Side-chain swaps in an antibody Fv against a DUF5666 domain-containing protein

The target is the DUF5666 domain-containing protein of Chenggangzhangella methanolivorans.

Target sequence: MRSSLKLAAFSAVIATPALAHHGWSAYDSSKAFVIEGPVVESSYSNPHGSVFLQHGGQRWEAVLAPPSRMSARGLKEEDIAVGKTVKVEGYPSNRTKNEMRVERITAGGKTVELR

Starting Fv, numbered sequentially along each chain: VH: QVQLQQSGPGLVKPSGTLSLTCAVSGASSSKYALYSWVRQSPGRGLEWIGGIYSEGETEYSPSLKSRVTMSVDQPKNQFSLHLTSVTAADTAVYYCARVERLQYYWGQGTLVTVSS VL: DIQLTQSPSSLSVSVGDRVTITCRASQAISKLFAWYQQKPGKAPKLLLYAVDKLQSGVPSRFSGSGSGTDFTLTISSLQPEDFATYYCQHEGSGYFFGGGTKVEIK

A model of the two together, with the target as the first chain:
Amino acid sequence: MRSSLKLAAFSAVIATPALAHHGWSAYDSSKAFVIEGPVVESSYSNPHGSVFLQHGGQRWEAVLAPPSRMSARGLKEEDIAVGKTVKVEGYPSNRTKNEMRVERITAGGKTVELR
Amino acid sequence: QVQLQQSGPGLVKPSGTLSLTCAVSGASSSKYALYSWVRQSPGRGLEWIGGIYSEGETEYSPSLKSRVTMSVDQPKNQFSLHLTSVTAADTAVYYCARVERLQYYWGQGTLVTVSS
Amino acid sequence: DIQLTQSPSSLSVSVGDRVTITCRASQAISKLFAWYQQKPGKAPKLLLYAVDKLQSGVPSRFSGSGSGTDFTLTISSLQPEDFATYYCQHEGSGYFFGGGTKVEIK
Repeated sequence: MRSSLKLAAFSAVIATPALAHHGWSAYDSSKAFVIEGPVVESSYSNPHGSVFLQHGGQRWEAVLAPPSRMSARGLKEEDIAVGKTVKVEGYPSNRTKNEMRVERITAGGKTVELR
Repeated sequence: QVQLQQSGPGLVKPSGTLSLTCAVSGASSSKYALYSWVRQSPGRGLEWIGGIYSEGETEYSPSLKSRVTMSVDQPKNQFSLHLTSVTAADTAVYYCARVERLQYYWGQGTLVTVSS
Repeated sequence: DIQLTQSPSSLSVSVGDRVTITCRASQAISKLFAWYQQKPGKAPKLLLYAVDKLQSGVPSRFSGSGSGTDFTLTISSLQPEDFATYYCQHEGSGYFFGGGTKVEIK
């Protein structure tokens, strides 16, 4: 699976090797994938934010970071508002159908690391 | 039904370490929980001490940061608070709390007294 | 650090009264802002989150508003079970609480 087609950008997108992290064992980091499209529902609340996106004809929850982390790294609530186009890269849940944990999100003209 | 049960000593000597544990029952360990500690001393309001997320990231109150550590024991579904170098100013009722998807659960409170 | 100042510190009111409690931040803060109710000997109970969103199970007589530095909790018609102490909290950097507002029976 390809993470993106952004080769014309000045930014180097370096795929980070999958690492075993405390608290991320419920996700398969070897199966990274990308969803891009308009936000159909979102939340910006503790313990984590979320965006809901259509992917492969299914509604997916893309689990984001806590609001304190998102705000500190420049991702604002308006960047993930319903109707905004976002790109999320992350890993599918081992336990919950149509759920991913997002490592990075592109929204509002910027890419924000969420891990 | 989700319940939070606190445990730990109610009396701690000055300069010692306050240690409390909160056990979660009625829910499995969560990949998206925030585990927090809040205290309330007699005559003053609530004070947030800090929190630890399921993935292990911590956030501590700036005023307590140098003396606080928190941990989660996911196999036991427990989380803990350690506050070092305590003084009488640390005498308070300590509450644990857990939030997942806006579901808030609180422990019963533990009065911890710092006294010789 | 962000400081939250609640006013008034206490109220003496009657059942059926409209109650307004204010919380002022020392600098502009985000909408990661909550209100709690606490009764003696009990843990705090979340009432509102994100300024104006009602927590599940909280009656609709509770409402919130505000932005920037000024935030308000309103109880449209006080009920006997609403006599309690109310706290505001900013859930962003530092998770600061206000000093509380005690709502007492007149």

All structures and binding outcomes here are computed predictions, with no experiment behind them.

1. Heavy A33->Y/Y53->K/S54->N with light L32->M, applied to the starting Fv, yields a looser predicted binder. The swaps span CDR-H1, CDR-H2 and CDR-L1. Neither design can be placed reliably on the target, so no contact explains the decline, and the starting Fv remains the reference.

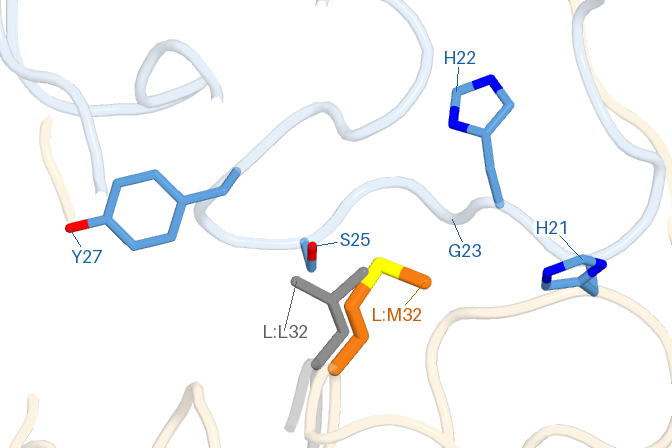
Light L32->M near target H21, H22, G23 and Y27 in superimposed designs, with old side chains gray, new ones orange and target residues blue. These views use one predicted model apiece and draw its polar contacts as dashes; a bond that most other predictions lack is treated as absent in the text.

2. The heavy S29->A variant is predicted to be a worse binder than the reference. The swap removes a hydroxyl from CDR-H1, but the binding mode stays uncertain and the cause cannot be traced. Serine is retained.

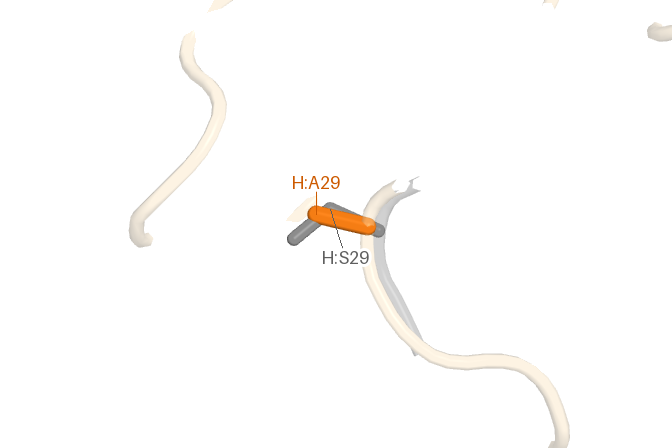
Heavy S29->A in superimposed designs, with no target residue near enough to draw.

3. This round tries heavy S30->I/G56->E/E57->D/L102->M, and modelled binding drops. The swaps touch all three heavy CDRs and add negative charge to CDR-H2. With no dependable pose to interpret, none can be singled out, and all are discarded.

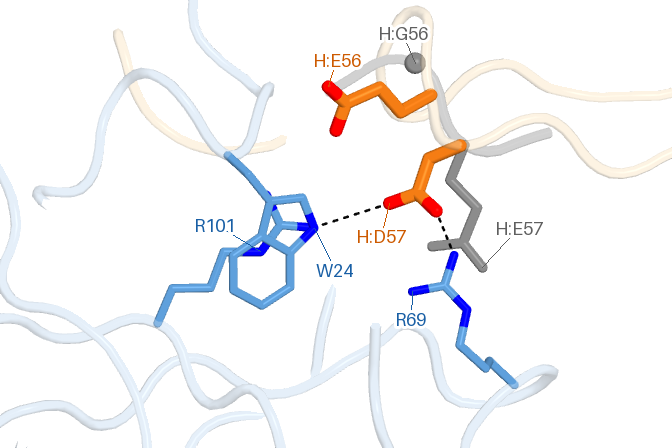
Heavy G56->E/E57->D in superimposed designs, with target W24, R69 and R101.

4. Heavy G56->W yields a looser predicted binder and is set aside. A bulky indole replaces glycine in CDR-H2, and the Fv still has no well-defined position on the target.

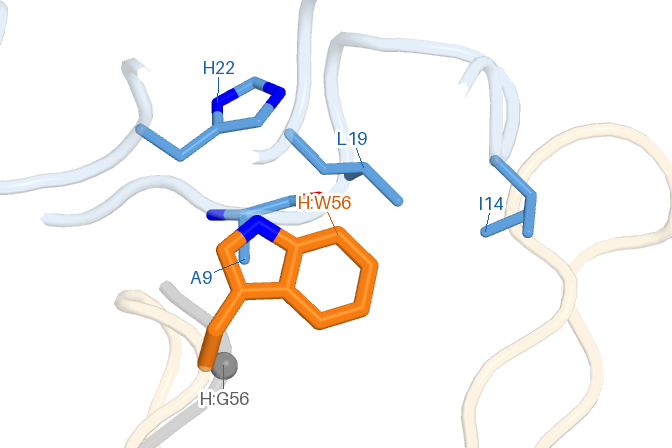
Heavy G56->W in superimposed designs, with target A9, I14, L19 and H22.

5. The heavy K31->E/S54->R variant is computed to bind worse than the reference. It reverses a charge in CDR-H1 and adds a positive one in CDR-H2. The pose is too uncertain to show which matters, and neither is kept.

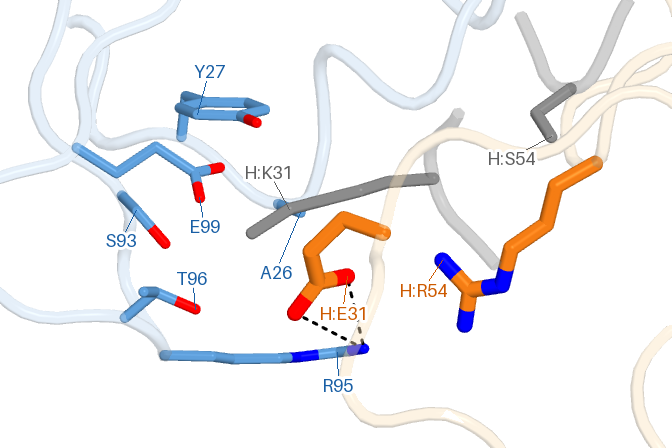
Heavy K31->E/S54->R, with target Y27, R95, T96 and E99.

6. With heavy G56->L, modelled binding falls, again without a reliable pose. Glutamate (among other swaps), tryptophan and leucine have now all fared worse here. The loop may need the backbone freedom of glycine, which stays.

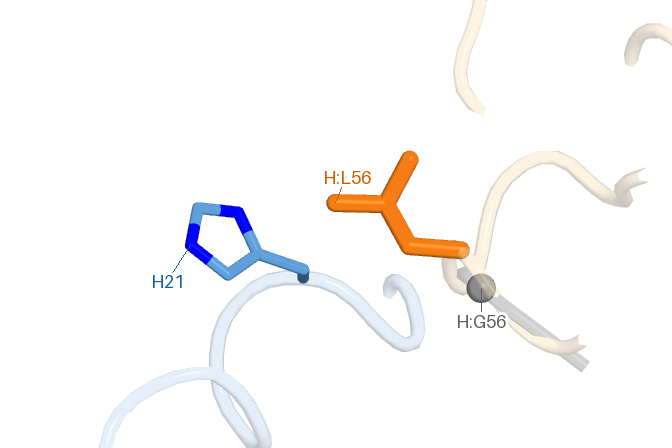
Heavy G56->L in superimposed designs, with target H21.

7. Heavy Y32->F yields a tighter predicted binder and becomes the reference. Where the tyrosine design had no settled position, this one docks convincingly, with the CDR-H1 phenylalanine against target Y27 and H48 in loops and target V63 and R101 in strands. Only a hydroxyl has been removed, which suggests that this patch accepts an aromatic ring but offers a buried polar tip no good partner.

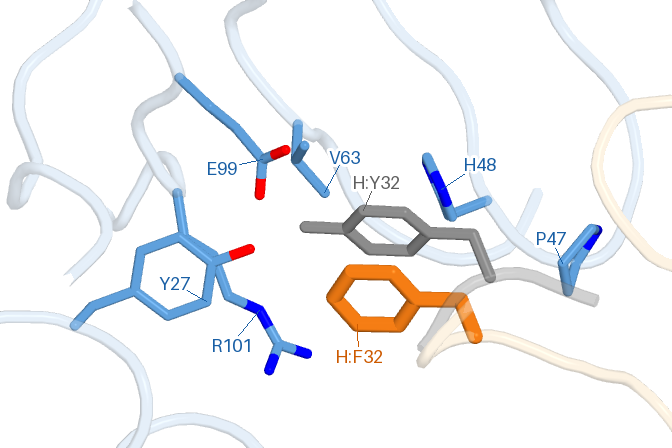
Heavy Y32->F, with target Y27, P47, H48, V63 and R101.

8. The heavy E100->S variant is predicted to be a far better binder and is carried forward. The contacts do not account for so large a gain: this CDR-H3 residue only grazes target P47 before and after, and heavy R101 even loses its salt bridge to target E61. A small, neutral residue may spare the cost of partly burying a carboxylate, or let the loop settle.

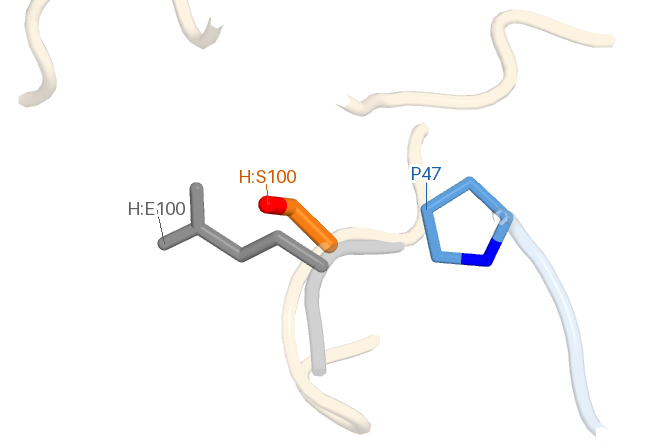
Heavy E100->S beside target P47.

9. Heavy E55->S/S100->F is tried next, and modelled binding drops sharply. In the reference, heavy E55 of CDR-H2 lies against target H22 and G23 and forms a salt bridge with target R101, while heavy S100 brushes target P47. The variant has no trustworthy pose and is rejected. Losing the charge pair or crowding CDR-H3 with a ring could each be responsible.

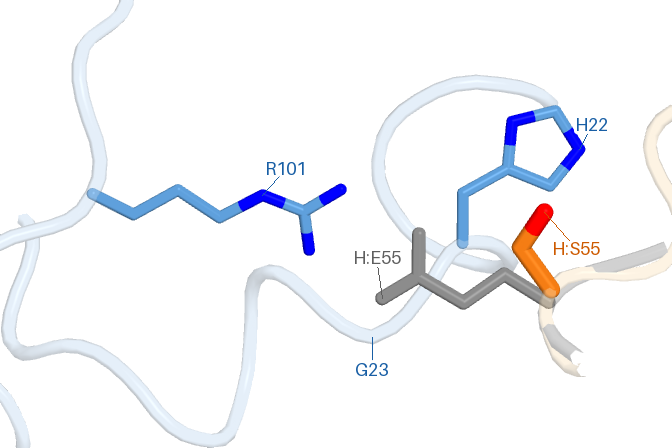
Heavy E55->S in superimposed designs, with target H22, G23 and R101.

10. Heavy F32->I/Y53->S/E57->Y with light K31->N yields a much looser predicted binder. In the reference, heavy F32 rests on target H48 and V63, heavy Y53 covers target P47 and P66, heavy E57 pairs with target R69, and light K31 just reaches target E77. Removing two rings and a salt bridge at once plausibly explains why the pose becomes uncertain, though the blame cannot be divided. The reference stands.

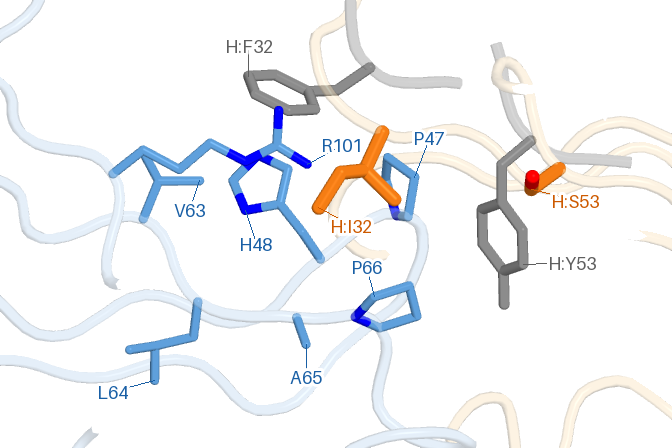
Heavy F32->I/Y53->S in superimposed designs, with target P47, H48, V63 and P66.

11. The variant combining heavy A33->V/V99->T/R101->E with light K31->R is predicted to bind better and becomes the reference. Heavy position 101 in CDR-H3 goes from skimming target P47 to packing against target H48 and hydrogen bonding with it, a natural pairing of carboxylate and imidazole. Light R31 in CDR-L1 now rests on target E77 and makes a hydrogen bond with it involving the backbone. Heavy positions 33 and 99 keep their faint contacts with the target loop around P47, while packing on that proline passes from heavy Y53 to heavy F32. The new hydrogen bonds are a likely source of the gain, but no swap is isolated.

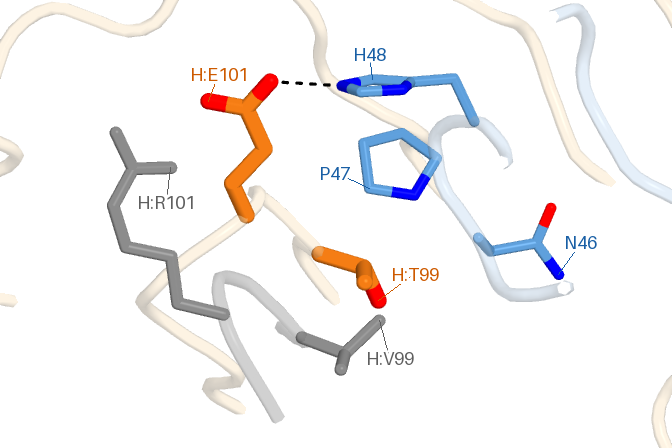
Heavy V99->T/R101->E, with target N46, P47 and H48.

12. With heavy E59->L, modelled binding holds steady. The CDR-H2 glutamate hydrogen bonds to target S68, which leucine only brushes. Heavy Y53 regains its packing on target P47, and light R31 loses its packing on target E77. These changes may cancel, and the hydrogen bond appears dispensable. The reference is unchanged.

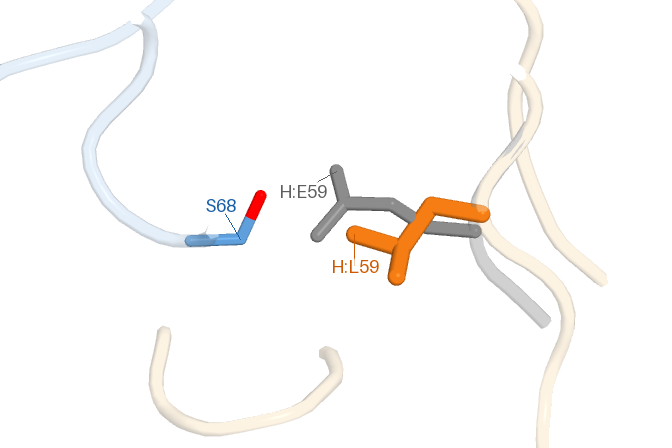
Heavy E59->L beside target S68.

13. Heavy K31->Y/S54->T yields a much looser predicted binder and is dropped. The lysine's salt bridge to target E99 gives way to tyrosine packing on target A26 and R95, with a hydrogen bond to the latter. The pose shifts, and heavy E55 leaves target G23 while gaining contact with target H22 and a salt bridge to target R69. Heavy position 54 has no lasting contact in either form, so the lost lysine is the likelier cause.

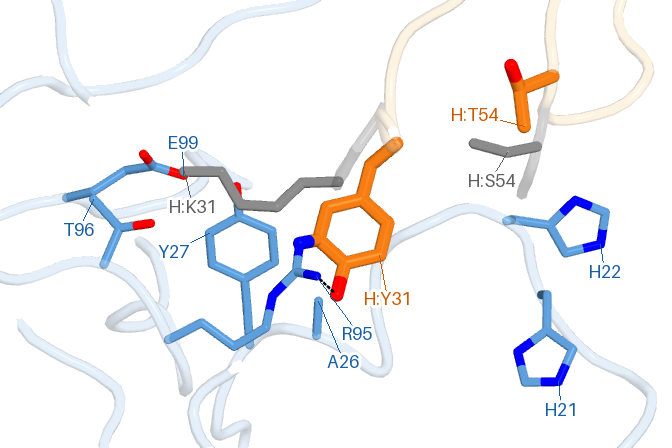
Heavy K31->Y/S54->T, with target H22, A26, R95 and E99.

14. The heavy K31->Y/F32->Q variant is computed to be a far worse binder and is not kept. Tyrosine again forfeits the salt bridge to target E99, lying instead on target G23, A26 and R95 in a shifted pose. Glutamine keeps the phenylalanine's contacts with target H48 and R101 but loses target P47 and V63, the nonpolar part of the patch. Both swaps may contribute, although the shared decline with round 13 suggests that heavy K31 helps hold the Fv in register.

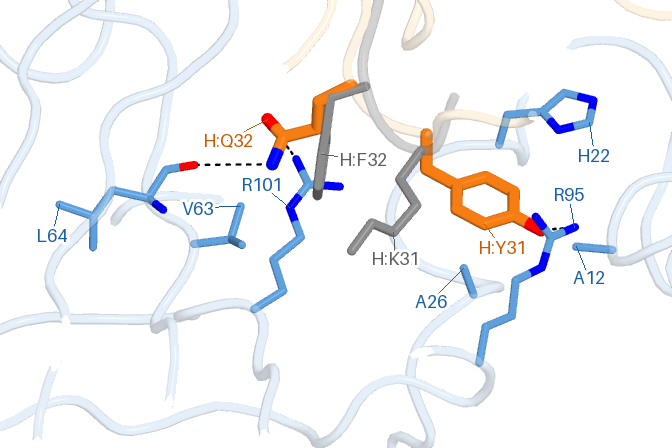
Heavy K31->Y/F32->Q, with target A26, V63, R95 and R101.

15. This round tries heavy E59->L/Y104->Q, and modelled binding rises, making the variant the reference. Leucine trades the hydrogen bond to target S68 for packing against it, and heavy Y53 again covers target P47. Since the leucine alone was neutral in round 12, the gain seems to need Q104, by itself or in combination. That CDR-H3 position makes no persistent target contact as either residue, so its effect is presumably indirect.

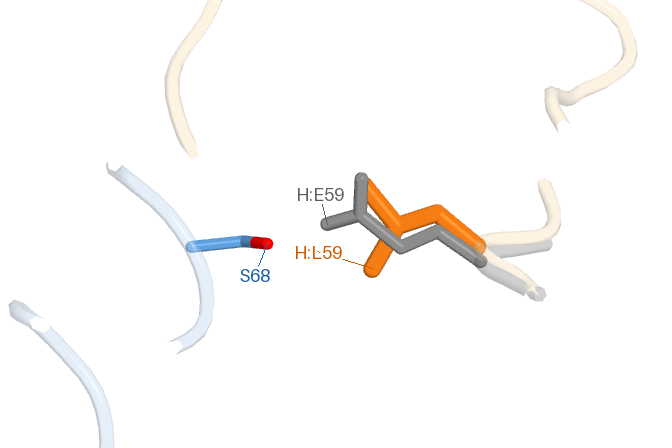
Heavy E59->L next to target S68.

16. Heavy K31->R/V33->F/E55->G/E101->L yields a much looser predicted binder with no reliable pose, and is rejected. In the reference, heavy K31 bonds to target Y27 and E99, heavy E55 to the target G23 backbone and target R101, and heavy E101 to target H48. All three are replaced, and a large ring enters where heavy V33 only skims target P47. Several polar anchors are probably lost together, so arginine at heavy 31 cannot be judged alone.

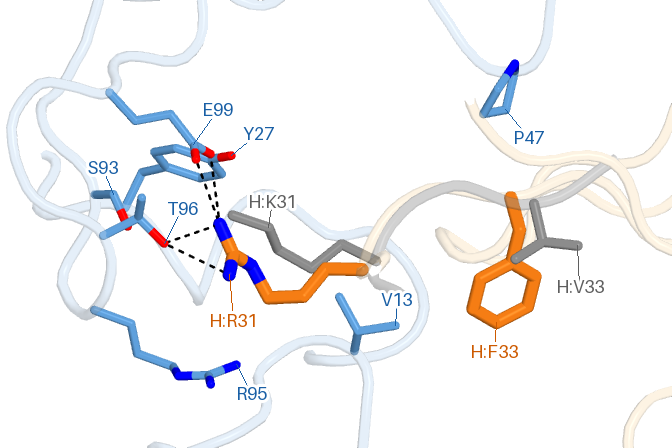
Heavy K31->R/V33->F in superimposed designs, with target Y27, P47, R95 and E99.

The best design is that of round 15, predicted to bind far better than the start and with a confidently modelled interface. It carries heavy Y32->F/A33->V/E59->L/V99->T/E100->S/R101->E/Y104->Q and light K31->R.

Final sequence: VH: QVQLQQSGPGLVKPSGTLSLTCAVSGASSSKFVLYSWVRQSPGRGLEWIGGIYSEGETLYSPSLKSRVTMSVDQPKNQFSLHLTSVTAADTAVYYCARTSELQQYWGQGTLVTVSS VL: DIQLTQSPSSLSVSVGDRVTITCRASQAISRLFAWYQQKPGKAPKLLLYAVDKLQSGVPSRFSGSGSGTDFTLTISSLQPEDFATYYCQHEGSGYFFGGGTKVEIK

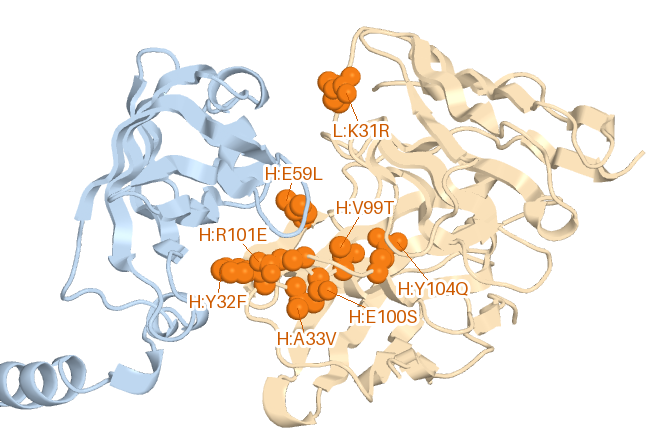
The whole final complex, with the target pale blue, the binder pale orange and side chains that differ from the start as orange spheres.

The predictions favor a binder that surrounds the target's N46, P47 and H48 loop with rings and hydrogen-bonding groups. Heavy 32 is best served by phenylalanine, packed among target Y27, P47, H48, V63 and R101. Heavy Y53 covers target P47 and P66 and, like light Y95, hydrogen bonds to target N46. Nonpolar side chains complete the surface: heavy L34 on target N46, heavy L59 on target S68, and light L32 on target Y44 and P67.

Around this core, the models favor matched charges, though these were never changed singly: lysine at heavy 31 for target E99, and glutamates at heavy 55 and 57 for target R101 and R69. Glutamate at heavy 101 suits target H48 despite lying near the like charge of target E61. Small serine is preferred at heavy 100, as are serine at heavy 29, glycine at heavy 56 and, alongside L59, glutamine at heavy 104. The predictions argue against a hydroxyl on the heavy 32 ring, glutamate at heavy 100, bulk at heavy 56, and combinations that strip out the aromatic contacts or the flanking salt bridges.